User: The target is arsenite methyltransferase: MDTSNIQIRYSELAETTCCLSCGGAINYSKPQLGEVCVDLGSGRGTDVLRMAEDVGPTGFAYGVDISDGMLQKAQKQAEKLGVENVKFVKSELEKIALPNACADVLISNCTINHATDKQAVWNEIYRILKFGGRFVVSDIYALAPVPDEYKNDPQAVAECWAGSVTKDVYMQQLRNAGFKNIQILEESAPYDKGKIQVSSFTIAGRKERCCSC

The starting minibinder is: MGPDQEFFLDYFIFLYEKYKRFQSPATIRRLERLMRRYAAISDDSPEIERLFRAILRILLRARARARRAAQ

Computed backbone of the complex, before any changes:
């Protein structure tokens, strides 16, 4: 039996079924001329190209994704449209291949929820944001802790719900990373996803200067 | 319509919505450059051609306004 085909099917399922019920973080991000933007889980580059347009030729937009296929597609689209102030970076989220304090704006849609070490992801978001920089993230949270039996189920993980944390855990991970002024901009009613109930939300925060440092 | 055509349609709708009310000389040059690049890769999608023509009409009206203001 060819186990590589099984892994390919799980990867394809994850790409087609993950986080379809959340999105739109870019709508709250409001990139300004000259800013540097980052999209975590950039996919085919839709939001990266839009942010690149908003920030103009003196600004820049990075797309970060783990999928070679998505990065190649995004690069091809940028080339076809003549968009030059972008770069697509292959990276895992728990150790982002970008410099400290390089970004003014960070967005992510439906991506952080399926990371293995979400605290590491938020620590990296804090690291790459400039002081005064901001994030806008659209994602899901579980209404109750996900039963352990699902956390190790490859099917459940591939469907992007088994790794979900509760809202309190999600918000605590942001605070642990150092974010303060955290706001919930949108929040859905609960709905079913796989074997659990989740809600979608859009959250925003800023990397604030420490006055007592 | 295919996934690539949908991607380009969405991008051009975004540009149209962004620039339909604010048209500086720099913005007009950028839209002209983008439309020339799209024409080099265009296909037979009627929706994309309709949006292309709508953006072109914006450009033509902006040029006419600029010429009248220079008189």
């Amino acid at each position: 039996m060819d186990t590589s085909n099984i892994q390919i099917r799980y990867s394809e399922l994850a790409e087609t079924t993950c986080c379809l019920s959340c999105g739109g973080a870019i709508n709250y991000s409001k990139p300004q001329l000259g800013e540097v933007c980052v999209d975590l889980g950039s996919g085919r580059g839709t939001d990266v190209l839009r942010m690149a347009e908003d920030v103009g030729p003196t600004g820049f937009a990075y797309g970060v994704d783990i999928s070679d296929g998505m990065l190649q597609k995004a690069q091809k689209q940028a080339e076809k449209l003549g968009v030059e102030n972008v770069k697509f970076v292959k990276s895992e989220l728990e150790k982002i291949a970008l410099p400290n304090a390089c970004a003014d704006v960070l967005i992510s849609n439906c991506t952080i929820n399926h990371a293995t070490d979400k605290q590491a992801v938020w620590n990296e978001i804090y690291r790459i944001l400039k002081f005064g920089g901001r994030f806008v993230v659209s994602d899901i949270y579980a209404l109750a802790p996900v039963p352990d039996e699902y956390k190790n189920d490859p099917q459940a993980v591939a469907e992007c719900w088994a790794g979900s944390v509760t809202k309190d855990v999600y918000m605590q991970q942001l605070r642990n990373a150092g974010f303060k002024n955290i706001q919930i901009l949108e929040e859905s009613a609960p709905y079913d996803k796989g074997k659990i109930q989740v809600s979608s939300f859009t959250i925003a925060g800023r990397k604030e200067r420490c006055c007592s440092c | 319509m295919g996934p690539d055509q949908e991607f380009f349609l969405d991008y051009f709708i975004f540009l149209y919505e962004k620039y339909k009310r604010f048209q500086s000389p720099a913005t007009i040059r950028r839209l002209e450059r983008l439309m020339r690049r799209y024409a080099a890769i265009s296909d037979d999608s009627p929706e994309i051609e309709r949006l292309f023509r709508a953006i072109l009409r914006i450009l033509l009206r902006a040029r006419a306004r600029a010429r009248r203001a220079a008189q």

Reply: The structures and binding effects described here, however plausible, are predictions rather than measurements.

User: How would you characterise the impact of the binder swap Tyr11Met on the bound state?

Reply: The modelled bound state is greatly destabilised. Tyr11, in the binder's first helix, rests against target Leu49 and Leu81. With methionine no reliable binding arrangement emerges, suggesting that a flexible chain cannot replace the ring. The starting design remains the parent sequence.

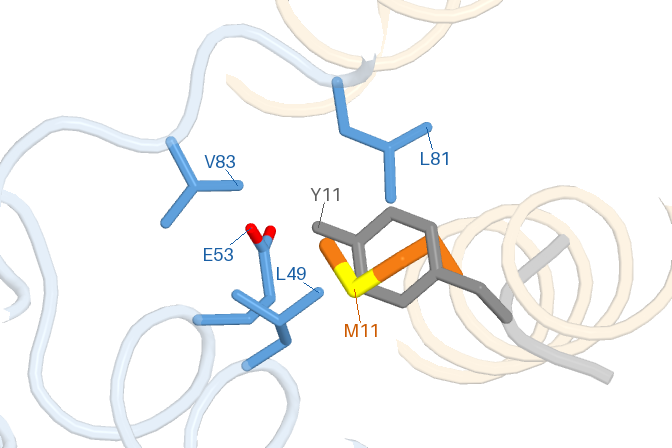
Tyr11Met is shown near target Leu49 and Leu81, with the old side chain gray, the new one orange and target residues blue. Each close-up shows one of several predicted models, with close polar atoms joined by dashes; some don't hold up in repeat predictions, and the text doesn't count them.

User: Is predicted binding preserved with Phe7Glu?

Reply: No, it's reduced, so the swap is dropped. Binder Phe7, also in the first helix, lies against target Arg44, Gly45, Thr46, Leu49 and Gln77. Glutamate leaves the binder's placement uncertain, perhaps because partly burying a charge is costly.

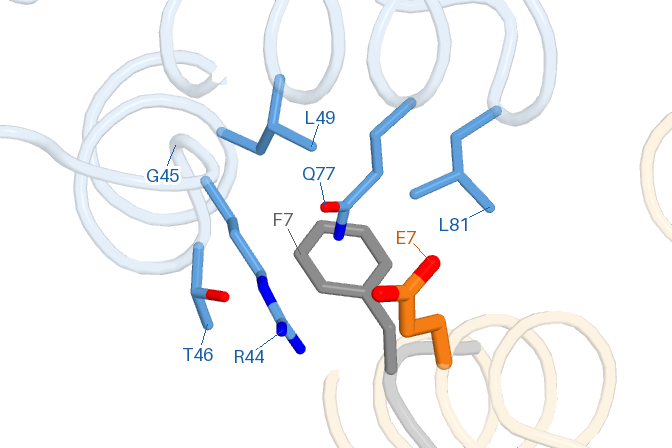
Phe7Glu is shown beside target Arg44, Thr46, Leu49 and Gln77.

User: Does Phe7Leu/Arg37Glu lose predicted affinity?

Reply: Yes, a great deal, and the parent sequence stays. Arg37, in the binder's second helix, hydrogen-bonds to the backbone of target Glu79 and touches Leu81 and Gly82. The variant has no dependable pose, and this round alone cannot divide the blame between the swaps.

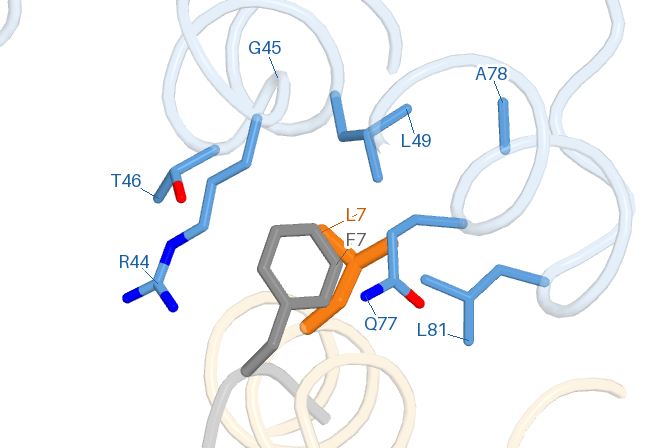
The Phe7Leu swap of this pair appears with target Arg44, Leu49, Gln77 and Leu81.

User: Would Arg37Thr be expected to raise or lower binding?

Reply: Lower it, most likely, so arginine stays. No clear docking emerges. Threonine is probably too short to reach the backbone of target Glu79 or cover Leu81 and Gly82.

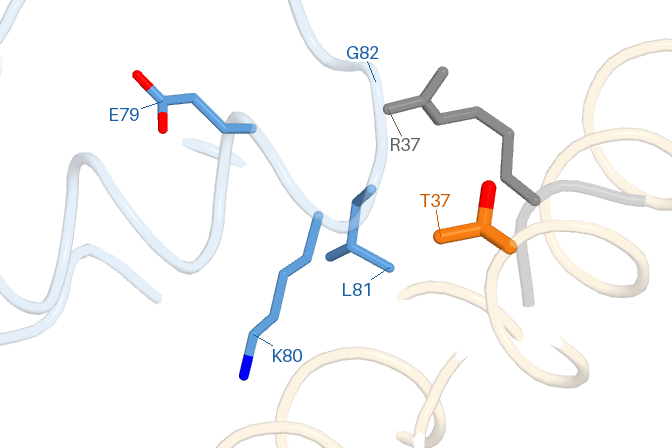
Arg37Thr is shown with target Glu79, Leu81 and Gly82.

User: Is Phe14Asp predicted to be the better binder?

Reply: No, far worse, and it is discarded. Phe14, in the binder's first helix, leans on target Arg50 and Glu53. Aspartate removes that broad surface and would bring negative charge near Glu53, which may explain why the binder finds no settled position.

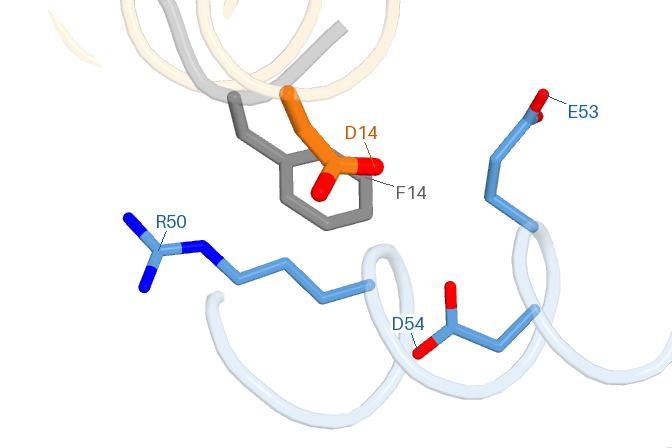
Phe14Asp appears beside target Arg50, Glu53 and Asp54.

User: What does Pro3Asp do to the bound state?

Reply: Its predicted stability is essentially unaltered, so the parent sequence stands. Either residue, at the start of the binder's first helix, only grazes target Arg44. Binder Asp4 gains a salt bridge to target Lys80, without evident net benefit.

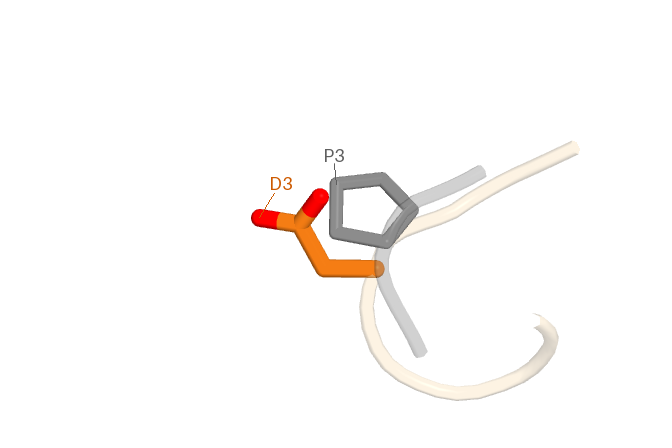
Pro3Asp is shown with no target residue close enough to draw.

User: Is modelled binding preserved with Phe7Thr?

Reply: No, it's reduced, and the swap is set aside. The complex becomes uncertain, plausibly because small, polar threonine cannot replace the ring's packing around target Leu49 and Gln77.

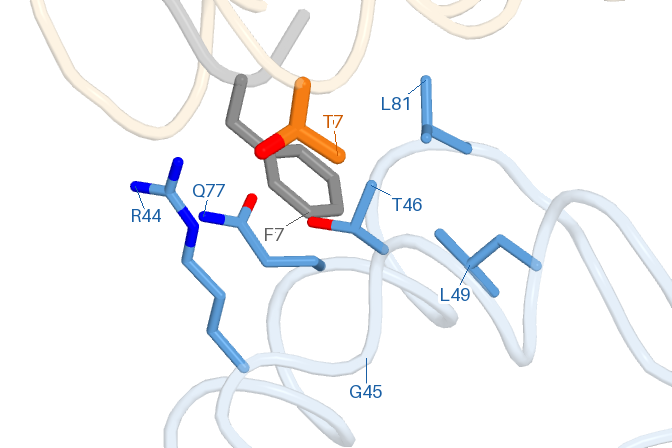
Phe7Thr is drawn with target Arg44, Leu49 and Gln77.

User: Does Phe14Gln lose predicted affinity?

Reply: Yes, heavily, so phenylalanine stays. Glutamine is neutral yet, like aspartate, gives no trustworthy pose. Lost ring packing against target Arg50 and Glu53 therefore seems a better explanation than charge alone.

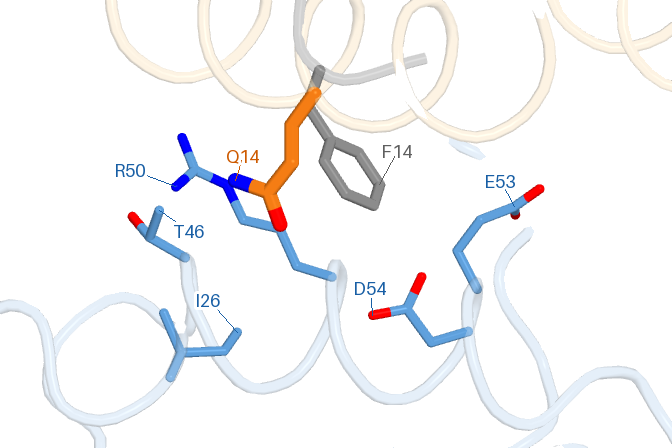
Phe14Gln is shown near target Arg50, Glu53 and Asp54.

User: Relative to the parent sequence, would Tyr11Leu be expected to raise or lower binding?

Reply: Lower it sharply, most likely, so it is not kept. Leucine could in principle suit target Leu49 and Leu81, but no convincing complex forms. As with methionine, hydrophobicity alone appears insufficient.

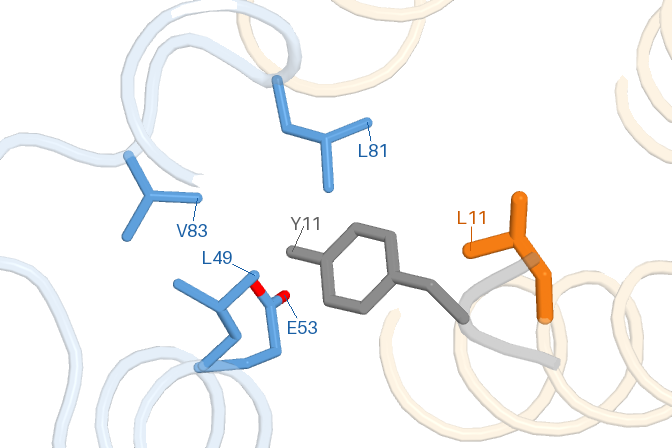
Tyr11Leu appears among target Leu49, Glu53, Leu81 and Val83.

User: Is Lys18Ser/Arg30Ser predicted to be the better binder?

Reply: No, far worse, and neither swap is retained. On the binder, first-helix Lys18 forms a salt bridge with target Asp54, and second-helix Arg30 forms one with target Glu53. Both also lie against Glu53. Short, neutral serines leave the pose unresolved, probably through lost charge pairing, though their separate effects are unknown.

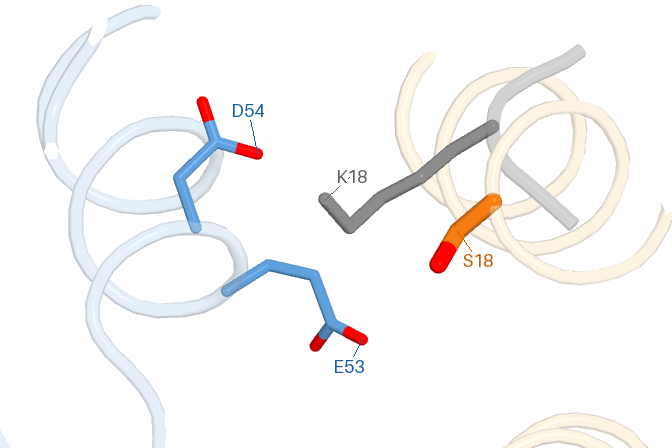
The Lys18Ser swap of this pair is shown with target Glu53 and Asp54.

User: How does Phe7Leu alone affect the bound state?

Reply: It is predicted to be greatly stabilised, and this variant becomes the parent sequence. The binder shifts, and Leu7 meets target Gln77, Lys80 and Leu81, leaving the ring's former contacts around Arg44 and Leu49. Binder Asp4 gains packing and a salt bridge with target Lys80, and binder Tyr11 hydrogen-bonds to the backbone of target Leu49. Binder Tyr19 loses its hold on target Glu53.

A smaller but still nonpolar side chain seems to permit better seating. This also implicates Arg37Glu in the earlier paired loss.

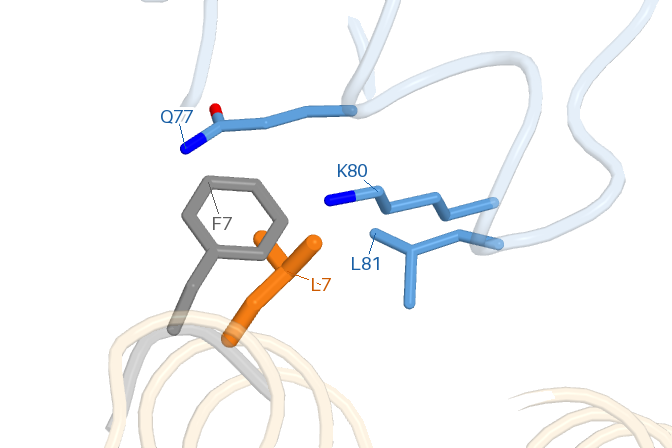
Phe7Leu is shown against target Gln77, Lys80 and Leu81.

User: Is predicted binding preserved when Lys18Thr is added?

Reply: No, it's greatly reduced, so lysine stays. Threonine cannot form the salt bridge to target Asp54, and the binder's placement becomes unreliable. That charge pair appears important even with binder Arg30 intact.

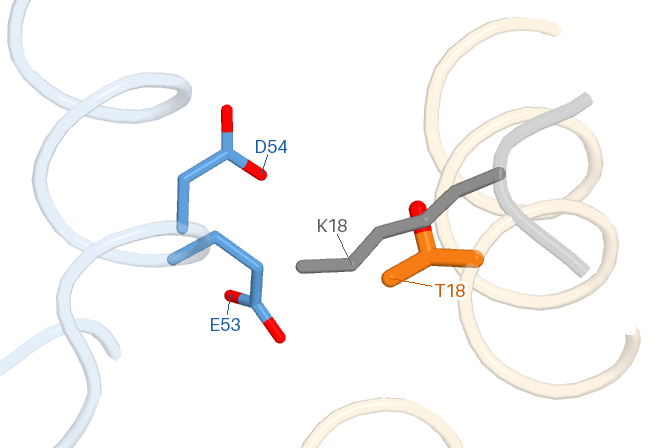
Lys18Thr appears beside target Glu53 and Asp54.

User: Does Glu6Arg/Phe22Glu lose predicted affinity?

Reply: No, it gains, and both swaps join the parent sequence. Neither original residue, both in the binder's first helix, touches the target consistently. Nor does Arg6, while Glu22 sits near the similarly charged target Asp54, which is normally unfavourable. The contacts do not explain the gain, and neither swap can be credited alone.

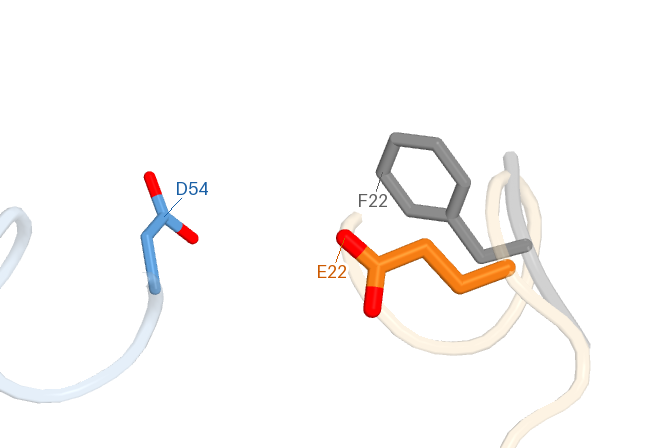
The Phe22Glu swap of this pair is shown with target Asp54.

User: Would Tyr11Ala be expected to raise or lower binding?

Reply: Lower it greatly, most likely, so tyrosine stays. In the parent sequence, Tyr11 nestles among target Leu49, Glu53, Leu81 and Val83, hydrogen-bonding to Glu53 and the Leu49 backbone. Alanine yields no well-defined complex. Like methionine and leucine, it lacks both ring and hydroxyl, either of which may matter.

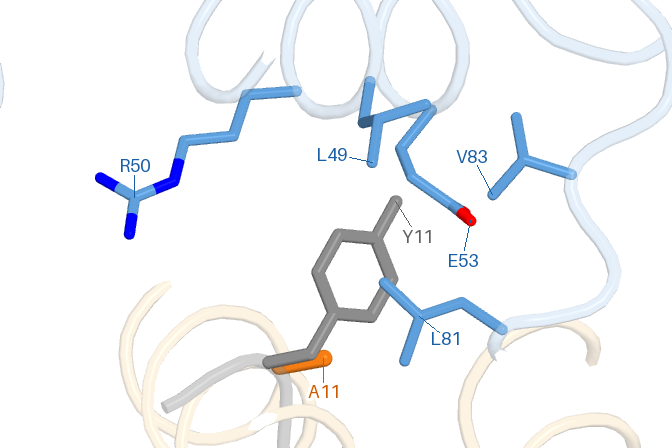
Tyr11Ala is drawn among target Leu49, Glu53, Leu81 and Val83.

User: Is Leu7Gln predicted to be the better binder?

Reply: No, far worse, so leucine stays. The pose shifts: glutamine still touches target Gln77 but leaves Lys80 and Leu81 for Arg44, hydrogen-bonding to its backbone and to Thr46. Binder Asp4 trades its salt bridge from target Lys80 to Arg44, and binder Phe8 also loses Lys80. The new polar contacts apparently cannot repay the lost nonpolar packing.

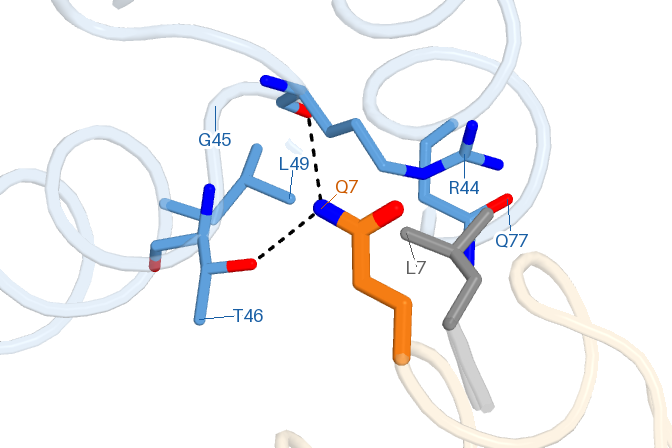
Leu7Gln is shown with target Arg44, Thr46 and Gln77.

User: How would you characterise the impact of Arg37Glu on the bound state?

Reply: The computed bound state is greatly destabilised, and the swap is rejected. Arg37 hydrogen-bonds to the backbone of target Glu79 and Lys80 and covers Leu81 and Gly82, whereas glutamate merely brushes this patch. Its carboxylate cannot donate hydrogen bonds to backbone carbonyls, a likely reason for the loss.

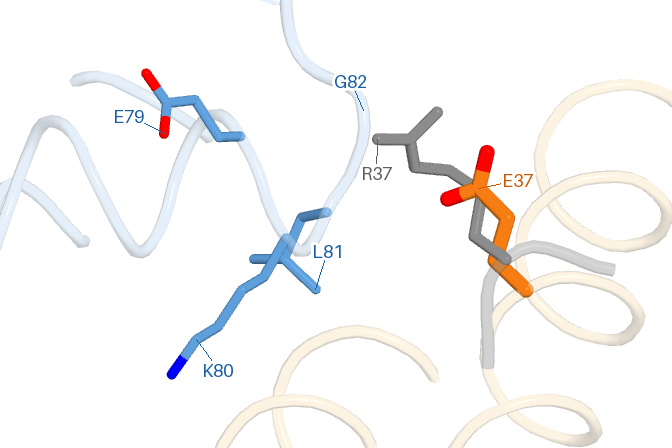
Arg37Glu appears beside target Glu79, Lys80, Leu81 and Gly82.

User: Is modelled binding preserved with Leu31Met?

Reply: Preserved and improved, by prediction, so the swap is kept. Neither residue, in the binder's second helix, makes lasting contact with the target. Elsewhere, binder Met1, Arg6 and Leu9 gain contact with target Leu13, Ala14 and Tyr10 respectively, while binder Tyr11 loses target Val83. The effect seems indirect, perhaps through altered packing of the binder's helices.

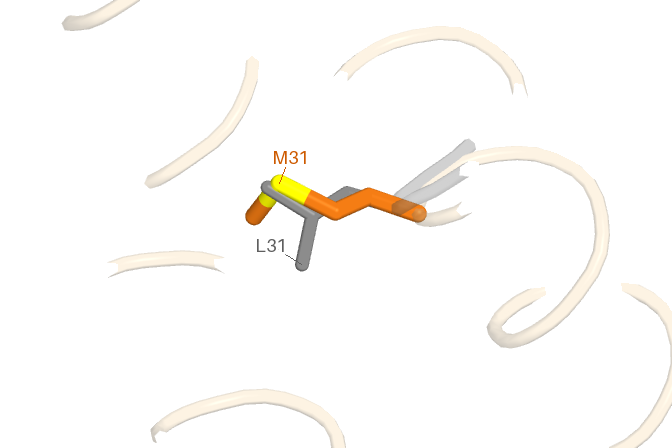
Leu31Met is shown with no target residue near enough to draw.

User: Which design is best overall, and what does this target want from a binder?

Reply: The best carries Glu6Arg/Phe7Leu/Phe22Glu/Leu31Met and is predicted to bind far better than the start, with a confidently modelled interface: MGPDQRLFLDYFIFLYEKYKREQSPATIRRMERLMRRYAAISDDSPEIERLFRAILRILLRARARARRAAQ

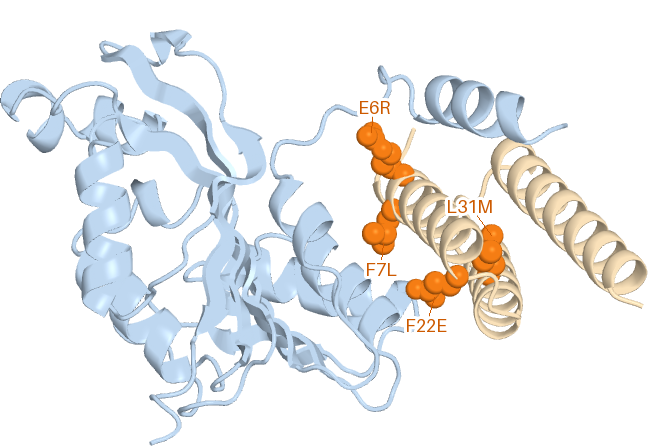
The final complex shows the target in pale blue and the binder in pale orange, with side chains changed from the start as orange spheres.

The predictions favour a nonpolar centre edged by positive charges. On the binder, that means leucine at position 7 against target Gln77, Lys80 and Leu81, tyrosine at 11 packing and hydrogen-bonding around target Leu49 and Glu53, and phenylalanine at 14 over target Arg50 and Glu53.

Around these, long basic side chains are favoured: binder Lys18 for target Asp54, binder Arg37 for the target backbone near Glu79, and probably binder Arg30 for target Glu53, though it is swapped only in a pair. In the final model, the binder's first and third helices also cover target Ile6, Tyr10 and Leu13, a patch whose contribution no round isolates.

The predictions argue against polar side chains at binder positions 7 and 14, losing the tyrosine at 11, and shortening the basic residues at 18 and 37 or making 37 acidic. Positions without steady target contact are worth varying, since they can improve predicted binding too.